# Reshaping a minibinder against succinate dehydrogenase assembly factor 2

The target was mitochondrial succinate dehydrogenase assembly factor 2, which helps succinate dehydrogenase acquire its covalently bound flavin. The site combined a helical patch of aromatic side chains with neighbouring helices and loops.

Target sequence: MPENGPNPYIERPNEGITEKRARLLYQSRKRGMSENGLILSTFAAKYLSSFDKDQLVLYDKLINIPSNDWDLFYWATGVKETPSEFQNEIMELLKKHVKNEAKETRYRQPDLY

Starting minibinder, 65 residues: DEESAEERAERERMERFAFRFLDNLARESGLSPEEIARLAMKALPNFVDAPFLRRVIRRYFRRNQ

The predicted pose of the binder on its target:
């Protein structure tokens, strides 16, 4: 049986890495919280092109398994402990991104040099 | 001394965001107002100026009495 029983995350077996990257970029922009949309869209713009398939799967789970978008924000800002299933390199990158980028990217265009 | 319309709108957006954060966090069972305020001061200064955030937090808890 596929692993897609009670788990809300279902990996798409016919999705290639290019399609997965494009889907995740879209989903990063389309969050219920605009603040998560800003955080995730800038994160995705910085990192998704360099992620391998395993990293894309980790990111896919992170942004699509949680049912409450506030939980993602709370984990990334340290308000709540990150659940063990999301304690991975993608979450650590996201935490660093939030700490270092939030006040710059929220109010400033990227450098054009 | 005079705040532009754009500055006022941004301040109001930041206040609404902080209120939504506080509301959602208050739904956590067992968190006191003091704990909620501490967590807000930990998480939100990257998004909201800290002195302004303190005033918003005080307004939030008084309005929800």
């Amino acid at each position: 049986m596929p692993e897609n029983g009670p788990n809300p995350y279902i990996e798409r077996p016919n999705e290639g890495i290019t399609e997965k990257r494009a889907r995740l970029l879209y989903q990063s922009r389309k969050r219920g919280m605009s603040e998560n949309g800003l955080i995730l869209s800038t994160f995705a713009a910085k990192y998704l092109s360099s992620f391998d398939k395993d990293q894309l799967v980790l990111y896919d789970k992170l942004i699509n398994i949680p049912s409450n978008d506030w939980d993602l924000f709370y984990w990334a800002t340290g308000v709540k402990e990150t659940p063990s299933e999301f304690q991975n390199e993608i979450m650590e990158l996201l935490k660093k991104h939030v700490k270092n980028e939030a006040k710059e990217t929220r109010y400033r265009q990227p450098d054009l040099y | 001394d005079e705040e532009s319309a754009e500055e006022r709108a941004e301040r109001e957006r930041m206040e609404r965001f902080a209120f939504r954060f506080l509301d959602n966090l208050a739904r956590e069972s067992g968190l006191s107002p003091e704990e909620i305020a501490r967590l807000a001061m930990k998480a939100l200064p990257n998004f909201v100026d800290a002195p302004f955030l303190r005033r918003v937090i005080r307004r939030y808890f008084r309005r929800n009495q």

At the outset, the binder's first helix laid Phe17 and Phe21 against the aromatic patch, formed by target Trp70, Phe73 and Tyr74. On either side, binder Arg20 and Glu28 made salt bridges with target Glu35 and Lys80, respectively. The second helix and the following loop reached target Val79, Val98 and Ala102.

All structures were modelled, and every effect on binding came from a calculated score rather than a measurement. Each step applied swaps to the binder's best version so far, called the baseline.

1. Alanine 43 to glycine and asparagine 46 to isoleucine, both in the second helix, were predicted to improve binding. Asn46 had touched target Ala102 and made a backbone hydrogen bond to target Arg106. Ile46 gave up that bond but added target Phe73 and Val98, plausibly good partners for a branched hydrocarbon. Position 43 only grazed the target in either form. The swaps were not tested separately, and both entered the baseline.

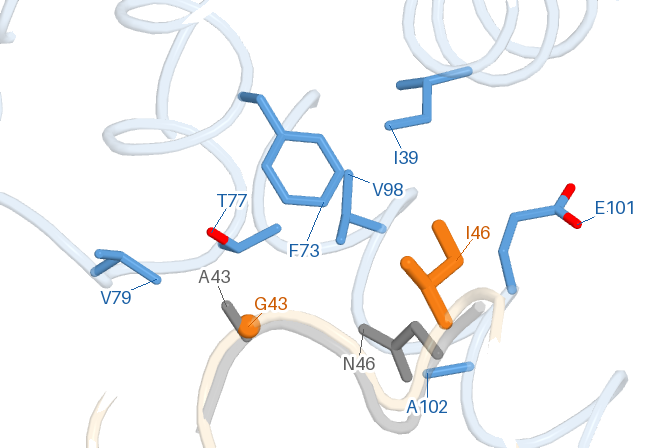
Asparagine 46 to isoleucine and alanine 43 to glycine near target Phe73, Thr77 and Val98, with the old binder overlaid on the new pose, old side chains gray, new ones orange and target residues blue. In every panel, a dashed line is a polar contact in that particular model; the text follows the consensus of the predictions, so the two can differ.

2. Methionine 14 to leucine, leucine 25 to methionine, leucine 39 to isoleucine and leucine 44 to phenylalanine were together far inferior by the score. The three original leucines had rested on target Tyr74, Val79 and Phe73, respectively. All four positions stayed hydrophobic, suggesting that shape mattered, but the variant could not be placed reliably on the target.

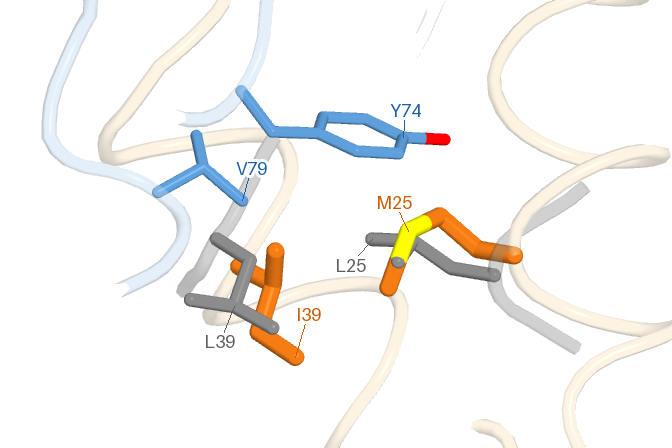
Leucine 25 to methionine and leucine 39 to isoleucine beside target Tyr74 and Val79.

3. Glutamate 10 to histidine, asparagine 24 to histidine, glycine 43 to alanine and leucine 44 to valine were predicted to strengthen binding. His10 settled on target Tyr107, whereas Glu10 had lacked a lasting partner in the baseline. His24 kept the asparagine's contact with target Trp70 and its hydrogen bond to Tyr74, while adding packing against that tyrosine. Histidine offers both a flat ring and polar atoms, which may have suited these aromatic surfaces. The restored Ala43 met target Thr77, although Val44 lost the leucine's contact with target Phe73. All four swaps were carried forward.

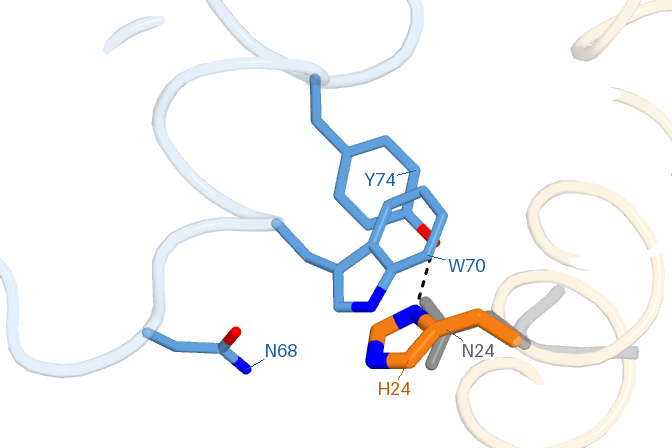
Asparagine 24 to histidine with target Asn68, Trp70 and Tyr74.

4. Phenylalanine 17 to lysine, phenylalanine 21 to tryptophan, alanine 43 to asparagine and isoleucine 46 to tyrosine were predicted to impair binding severely. Phe17 had contacted target Met33, Glu35, Trp70 and Phe73, while Ile46 had lain among target Ile39, Phe73, Thr77 and Val98. No dependable pose emerged, so a buried charge or crowding by the larger rings remained only possible explanations.

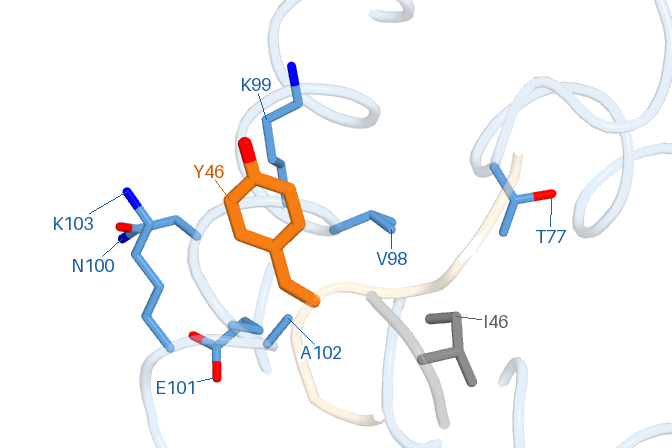
Isoleucine 46 to tyrosine, overlaid on the earlier pose, near target Thr77, Val98 and Ala102.

5. Glutamate 6 to histidine with phenylalanine 21 to tyrosine was predicted to be strongly deleterious. Both position 6 and binder His10 lost contact with target Tyr107. Tyr21 retained the phenylalanine's neighbours, target Trp70, Phe73, Tyr74 and Val79. The penalty could have come from loosening the start of the helix, burying a hydroxyl among nonpolar groups, or both.

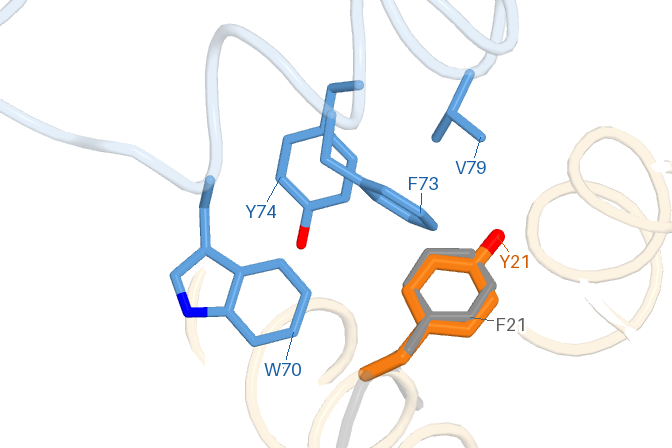
Phenylalanine 21 to tyrosine among target Trp70, Phe73, Tyr74 and Val79.

6. Phenylalanine 17 to isoleucine and lysine 42 to proline were predicted to weaken binding greatly. The first swap removed a ring from target Trp70 and Phe73, and the second replaced a residue lying against target Gly78 and Val79. Proline lacks the backbone hydrogen that a helix uses for bonding and may have distorted the second helix, although the complex was too uncertain to show this.

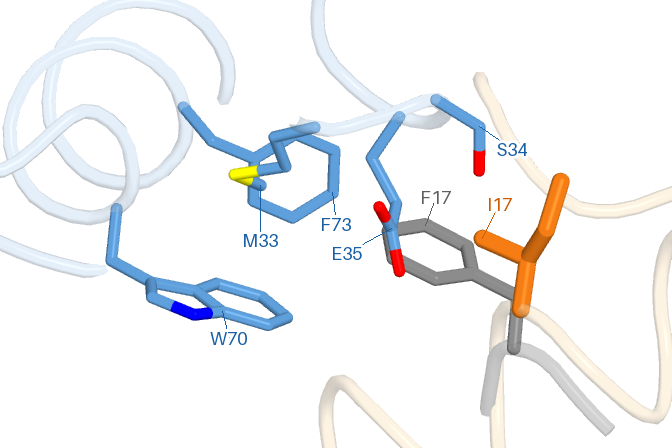
Phenylalanine 17 to isoleucine beside target Met33, Glu35, Trp70 and Phe73.

7. Glutamate 2 to proline and isoleucine 46 to glutamine gave a design far inferior by the score. Position 2 had no persistent contact in either form. Gln46 still reached target Ile39 and Val98 and added a backbone hydrogen bond to Asn100, but lost target Phe73 and Thr77. Binder Phe21 and Leu25 also slipped away from target Val79. A polar amide was probably a poor substitute in this hydrophobic setting.

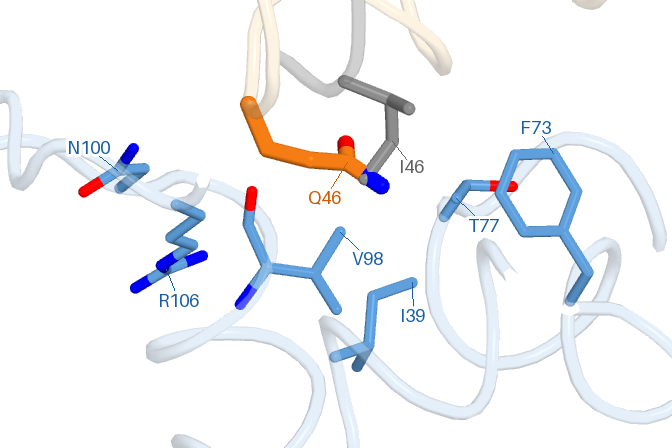
Isoleucine 46 to glutamine with target Ile39, Phe73, Val98 and Asn100.

8. Phenylalanine 17 to lysine, leucine 25 to tyrosine, proline 45 to lysine and isoleucine 46 to arginine were predicted to be highly deleterious. Leu25 had leaned on target Tyr74 and Val79, and Pro45 on target Val98 and Lys99. The new contacts could not be established, but positive charges at 17 and 46, both formerly against target Phe73, would likely have been costly to remove from water.

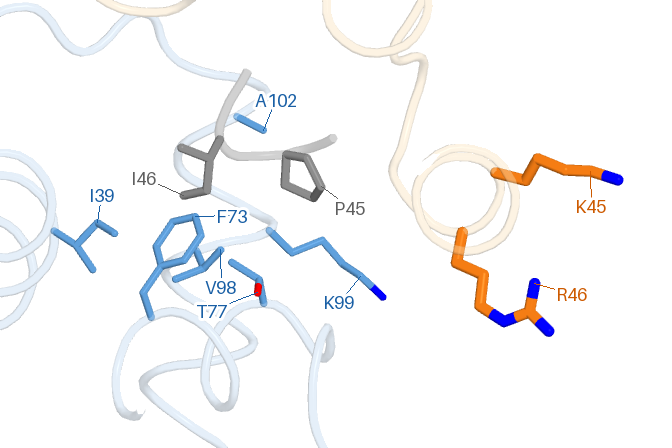
Isoleucine 46 to arginine and proline 45 to lysine, superimposed on the earlier pose, near target Phe73, Val98 and Lys99.

9. Glutamate 7 to leucine, arginine 13 to leucine, phenylalanine 17 to alanine and glutamate 28 to glutamine were predicted to weaken binding. Ala17 kept only target Glu35, losing Met33, Trp70 and Phe73, and neutral Gln28 gave up the salt bridge to target Lys80. Leu7 gained packing against target Tyr107, while Leu13 merely brushed the surface. That peripheral gain apparently could not offset the losses.

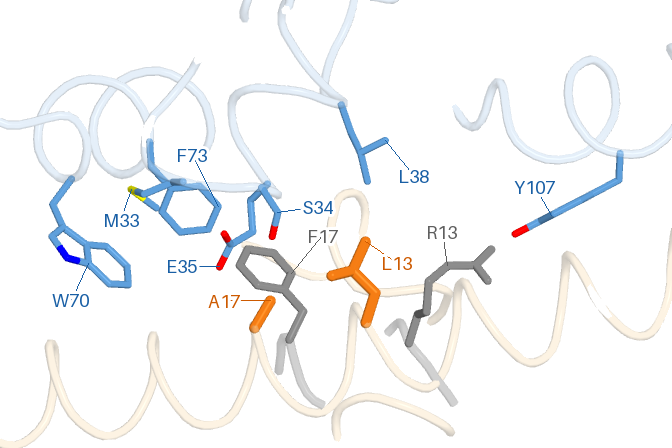
Phenylalanine 17 to alanine and arginine 13 to leucine with target Met33, Leu38, Trp70 and Phe73.

10. Histidine 10 to methionine, arginine 13 to isoleucine, arginine 20 to leucine and alanine 43 to histidine were predicted to impair binding greatly. Leucine could not reproduce the Arg20 salt bridge with target Glu35, and the His10 ring against target Tyr107 was gone. Histidine may also have been too bulky where Ala43 met target Thr77. With no trustworthy pose, the cause remained open.

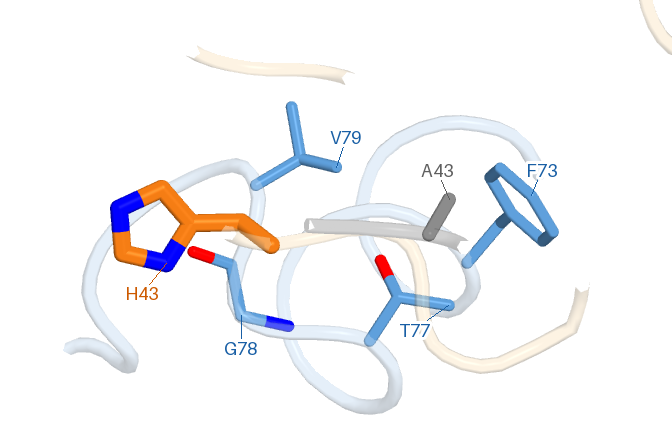
Alanine 43 to histidine, placed on the earlier pose, beside target Phe73, Thr77, Gly78 and Val79.

11. Glutamate 7 to glutamine, phenylalanine 17 to tyrosine, leucine 39 to alanine and phenylalanine 47 to isoleucine were markedly inferior by the score. Both phenylalanines had touched target Phe73, whereas the other two positions had been marginal. Adding a hydroxyl to one ring and removing the other may have disrupted this aromatic cluster, but the variant's placement was unresolved.

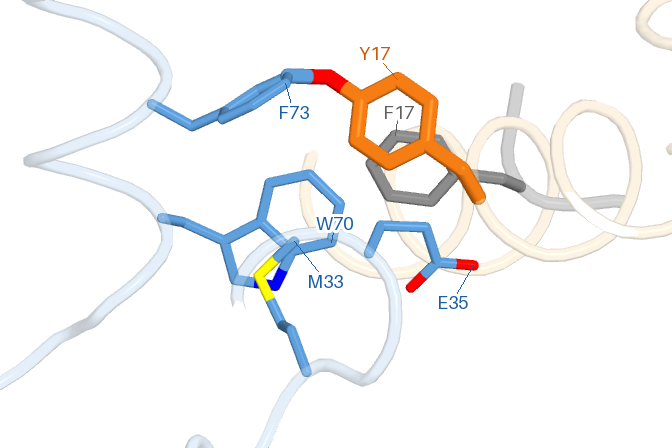
Phenylalanine 17 to tyrosine near target Met33, Glu35, Trp70 and Phe73.

12. Glutamate 6 to tyrosine, glutamate 7 to histidine, phenylalanine 21 to tryptophan and lysine 42 to arginine were predicted to weaken binding sharply. Glu6 had rested on target Tyr107, and Lys42 on target Gly78 and Val79. As in step 4, a design bearing Trp21 had no reliable pose. Its double ring may have crowded the aromatic patch, though other swaps accompanied it both times.

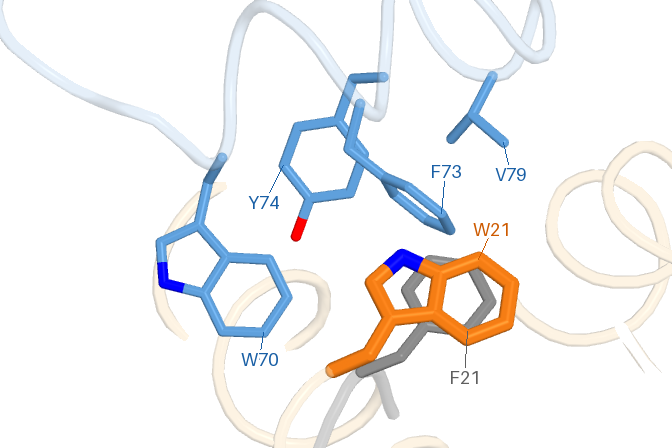
Phenylalanine 21 to tryptophan with target Trp70, Phe73, Tyr74 and Val79.

13. Glutamate 7 to aspartate, phenylalanine 21 to isoleucine and glutamate 28 to arginine were predicted to be strongly deleterious. Ile21 held target Trp70 and Phe73 but no longer reached Tyr74 or Val79, and binder Phe17 lost target Met33 and Trp70. Arg28 put a positive charge beside target Lys80 in place of a salt bridge, while Asp7 had no lasting contact. Poorer packing and repulsion were both plausible causes.

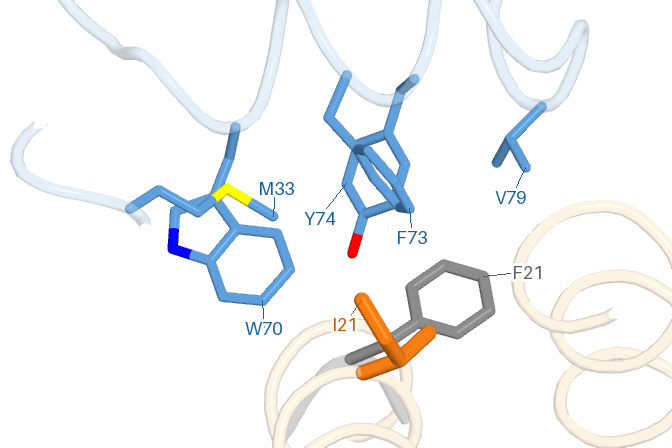
Phenylalanine 21 to isoleucine near target Met33, Trp70, Phe73 and Tyr74.

14. Glutamate 6 to lysine, histidine 10 to serine, phenylalanine 17 to aspartate and lysine 42 to glutamate were far inferior by the score. These swaps replaced both residues packed against target Tyr107 and put an acid where Phe17 had adjoined target Glu35 and the aromatic patch. Repulsion and lost hydrophobic surface were reasonable suspects, although no credible complex was obtained.

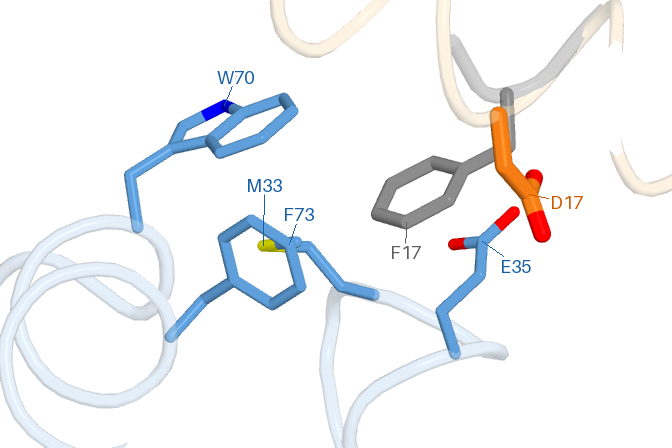
Phenylalanine 17 to aspartate, overlaid on the earlier pose, with target Met33, Glu35, Trp70 and Phe73.

15. Glutamate 7 to valine, glutamate 28 to leucine, leucine 39 to valine and proline 45 to tyrosine were predicted to impair binding severely. Leu28 traded the salt bridge with target Lys80 for contact with Tyr74, and Tyr45 kept target Lys99 but lost Val98. Val39 gained packing against target Val79 as binder Leu25 lost it, and position 7 stayed marginal. The new nonpolar contacts seemingly did not repay what was surrendered.

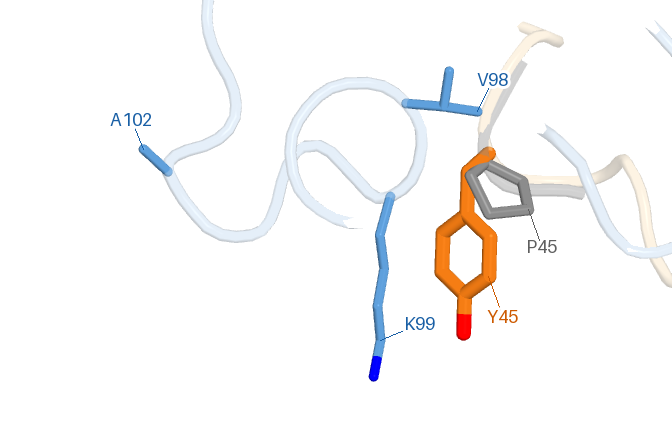
Proline 45 to tyrosine beside target Val98, Lys99 and Ala102.

16. Glutamate 2 to proline, phenylalanine 21 to methionine and arginine 38 to alanine were predicted to be beneficial, and all joined the baseline. Met21 kept target Trp70, Phe73 and Tyr74 but released Val79. Binder Leu25 also lost target Val79 and its backbone hydrogen bond to Tyr74. Positions 2 and 38 had no stable contacts before or after. Flexible methionine may have fitted the rings more comfortably, but the contacts did not explain the gain.

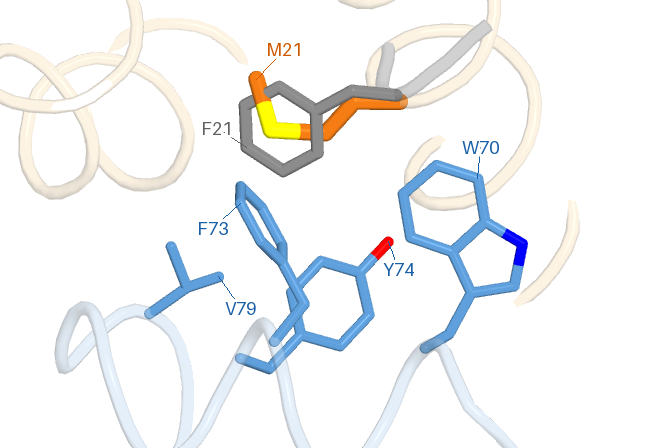
Phenylalanine 21 to methionine among target Trp70, Phe73, Tyr74 and Val79.

The design from step 16 was the best overall, far superior to the start by the score and with a confidently predicted interface. It differed from the start by Pro2, His10, Met21, His24, Ala38, Val44 and Ile46.

Final sequence: DPESAEERAHRERMERFAFRMLDHLARESGLSPEEIAALAMKAVPIFVDAPFLRRVIRRYFRRNQ

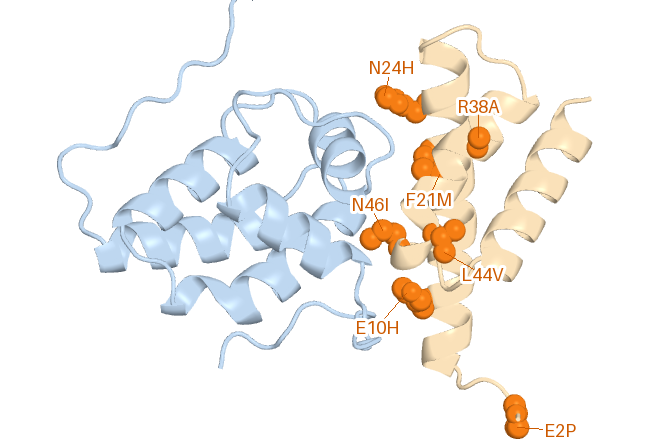
The final complex, with the target pale blue, the binder pale orange and side chains that differ from the start shown as orange spheres.

The predictions favored a hydrophobic centre over target Trp70, Phe73 and Tyr74, built from phenylalanine at binder position 17, methionine or phenylalanine at 21, and isoleucine at 46 extending to target Ile39 and Val98. Around it, they favored a hydrogen-bonding ring at 24, leucine at 25, a small residue at 43, and retention of Lys42, Pro45 and Phe47. At the edges, the preferred design paired Arg20 with target Glu35 and Glu28 with target Lys80. Its Glu6 and His10 lay against target Tyr107, with Glu6 also forming a salt bridge to target Arg108.

Designs fared worse when they replaced Phe17, put tyrosine, tryptophan or isoleucine at 21, made 46 polar or charged, enlarged 43 beyond alanine, or removed the salt bridge at 20 or 28. Because every step combined swaps, these were patterns in the predictions rather than isolated effects of single residues.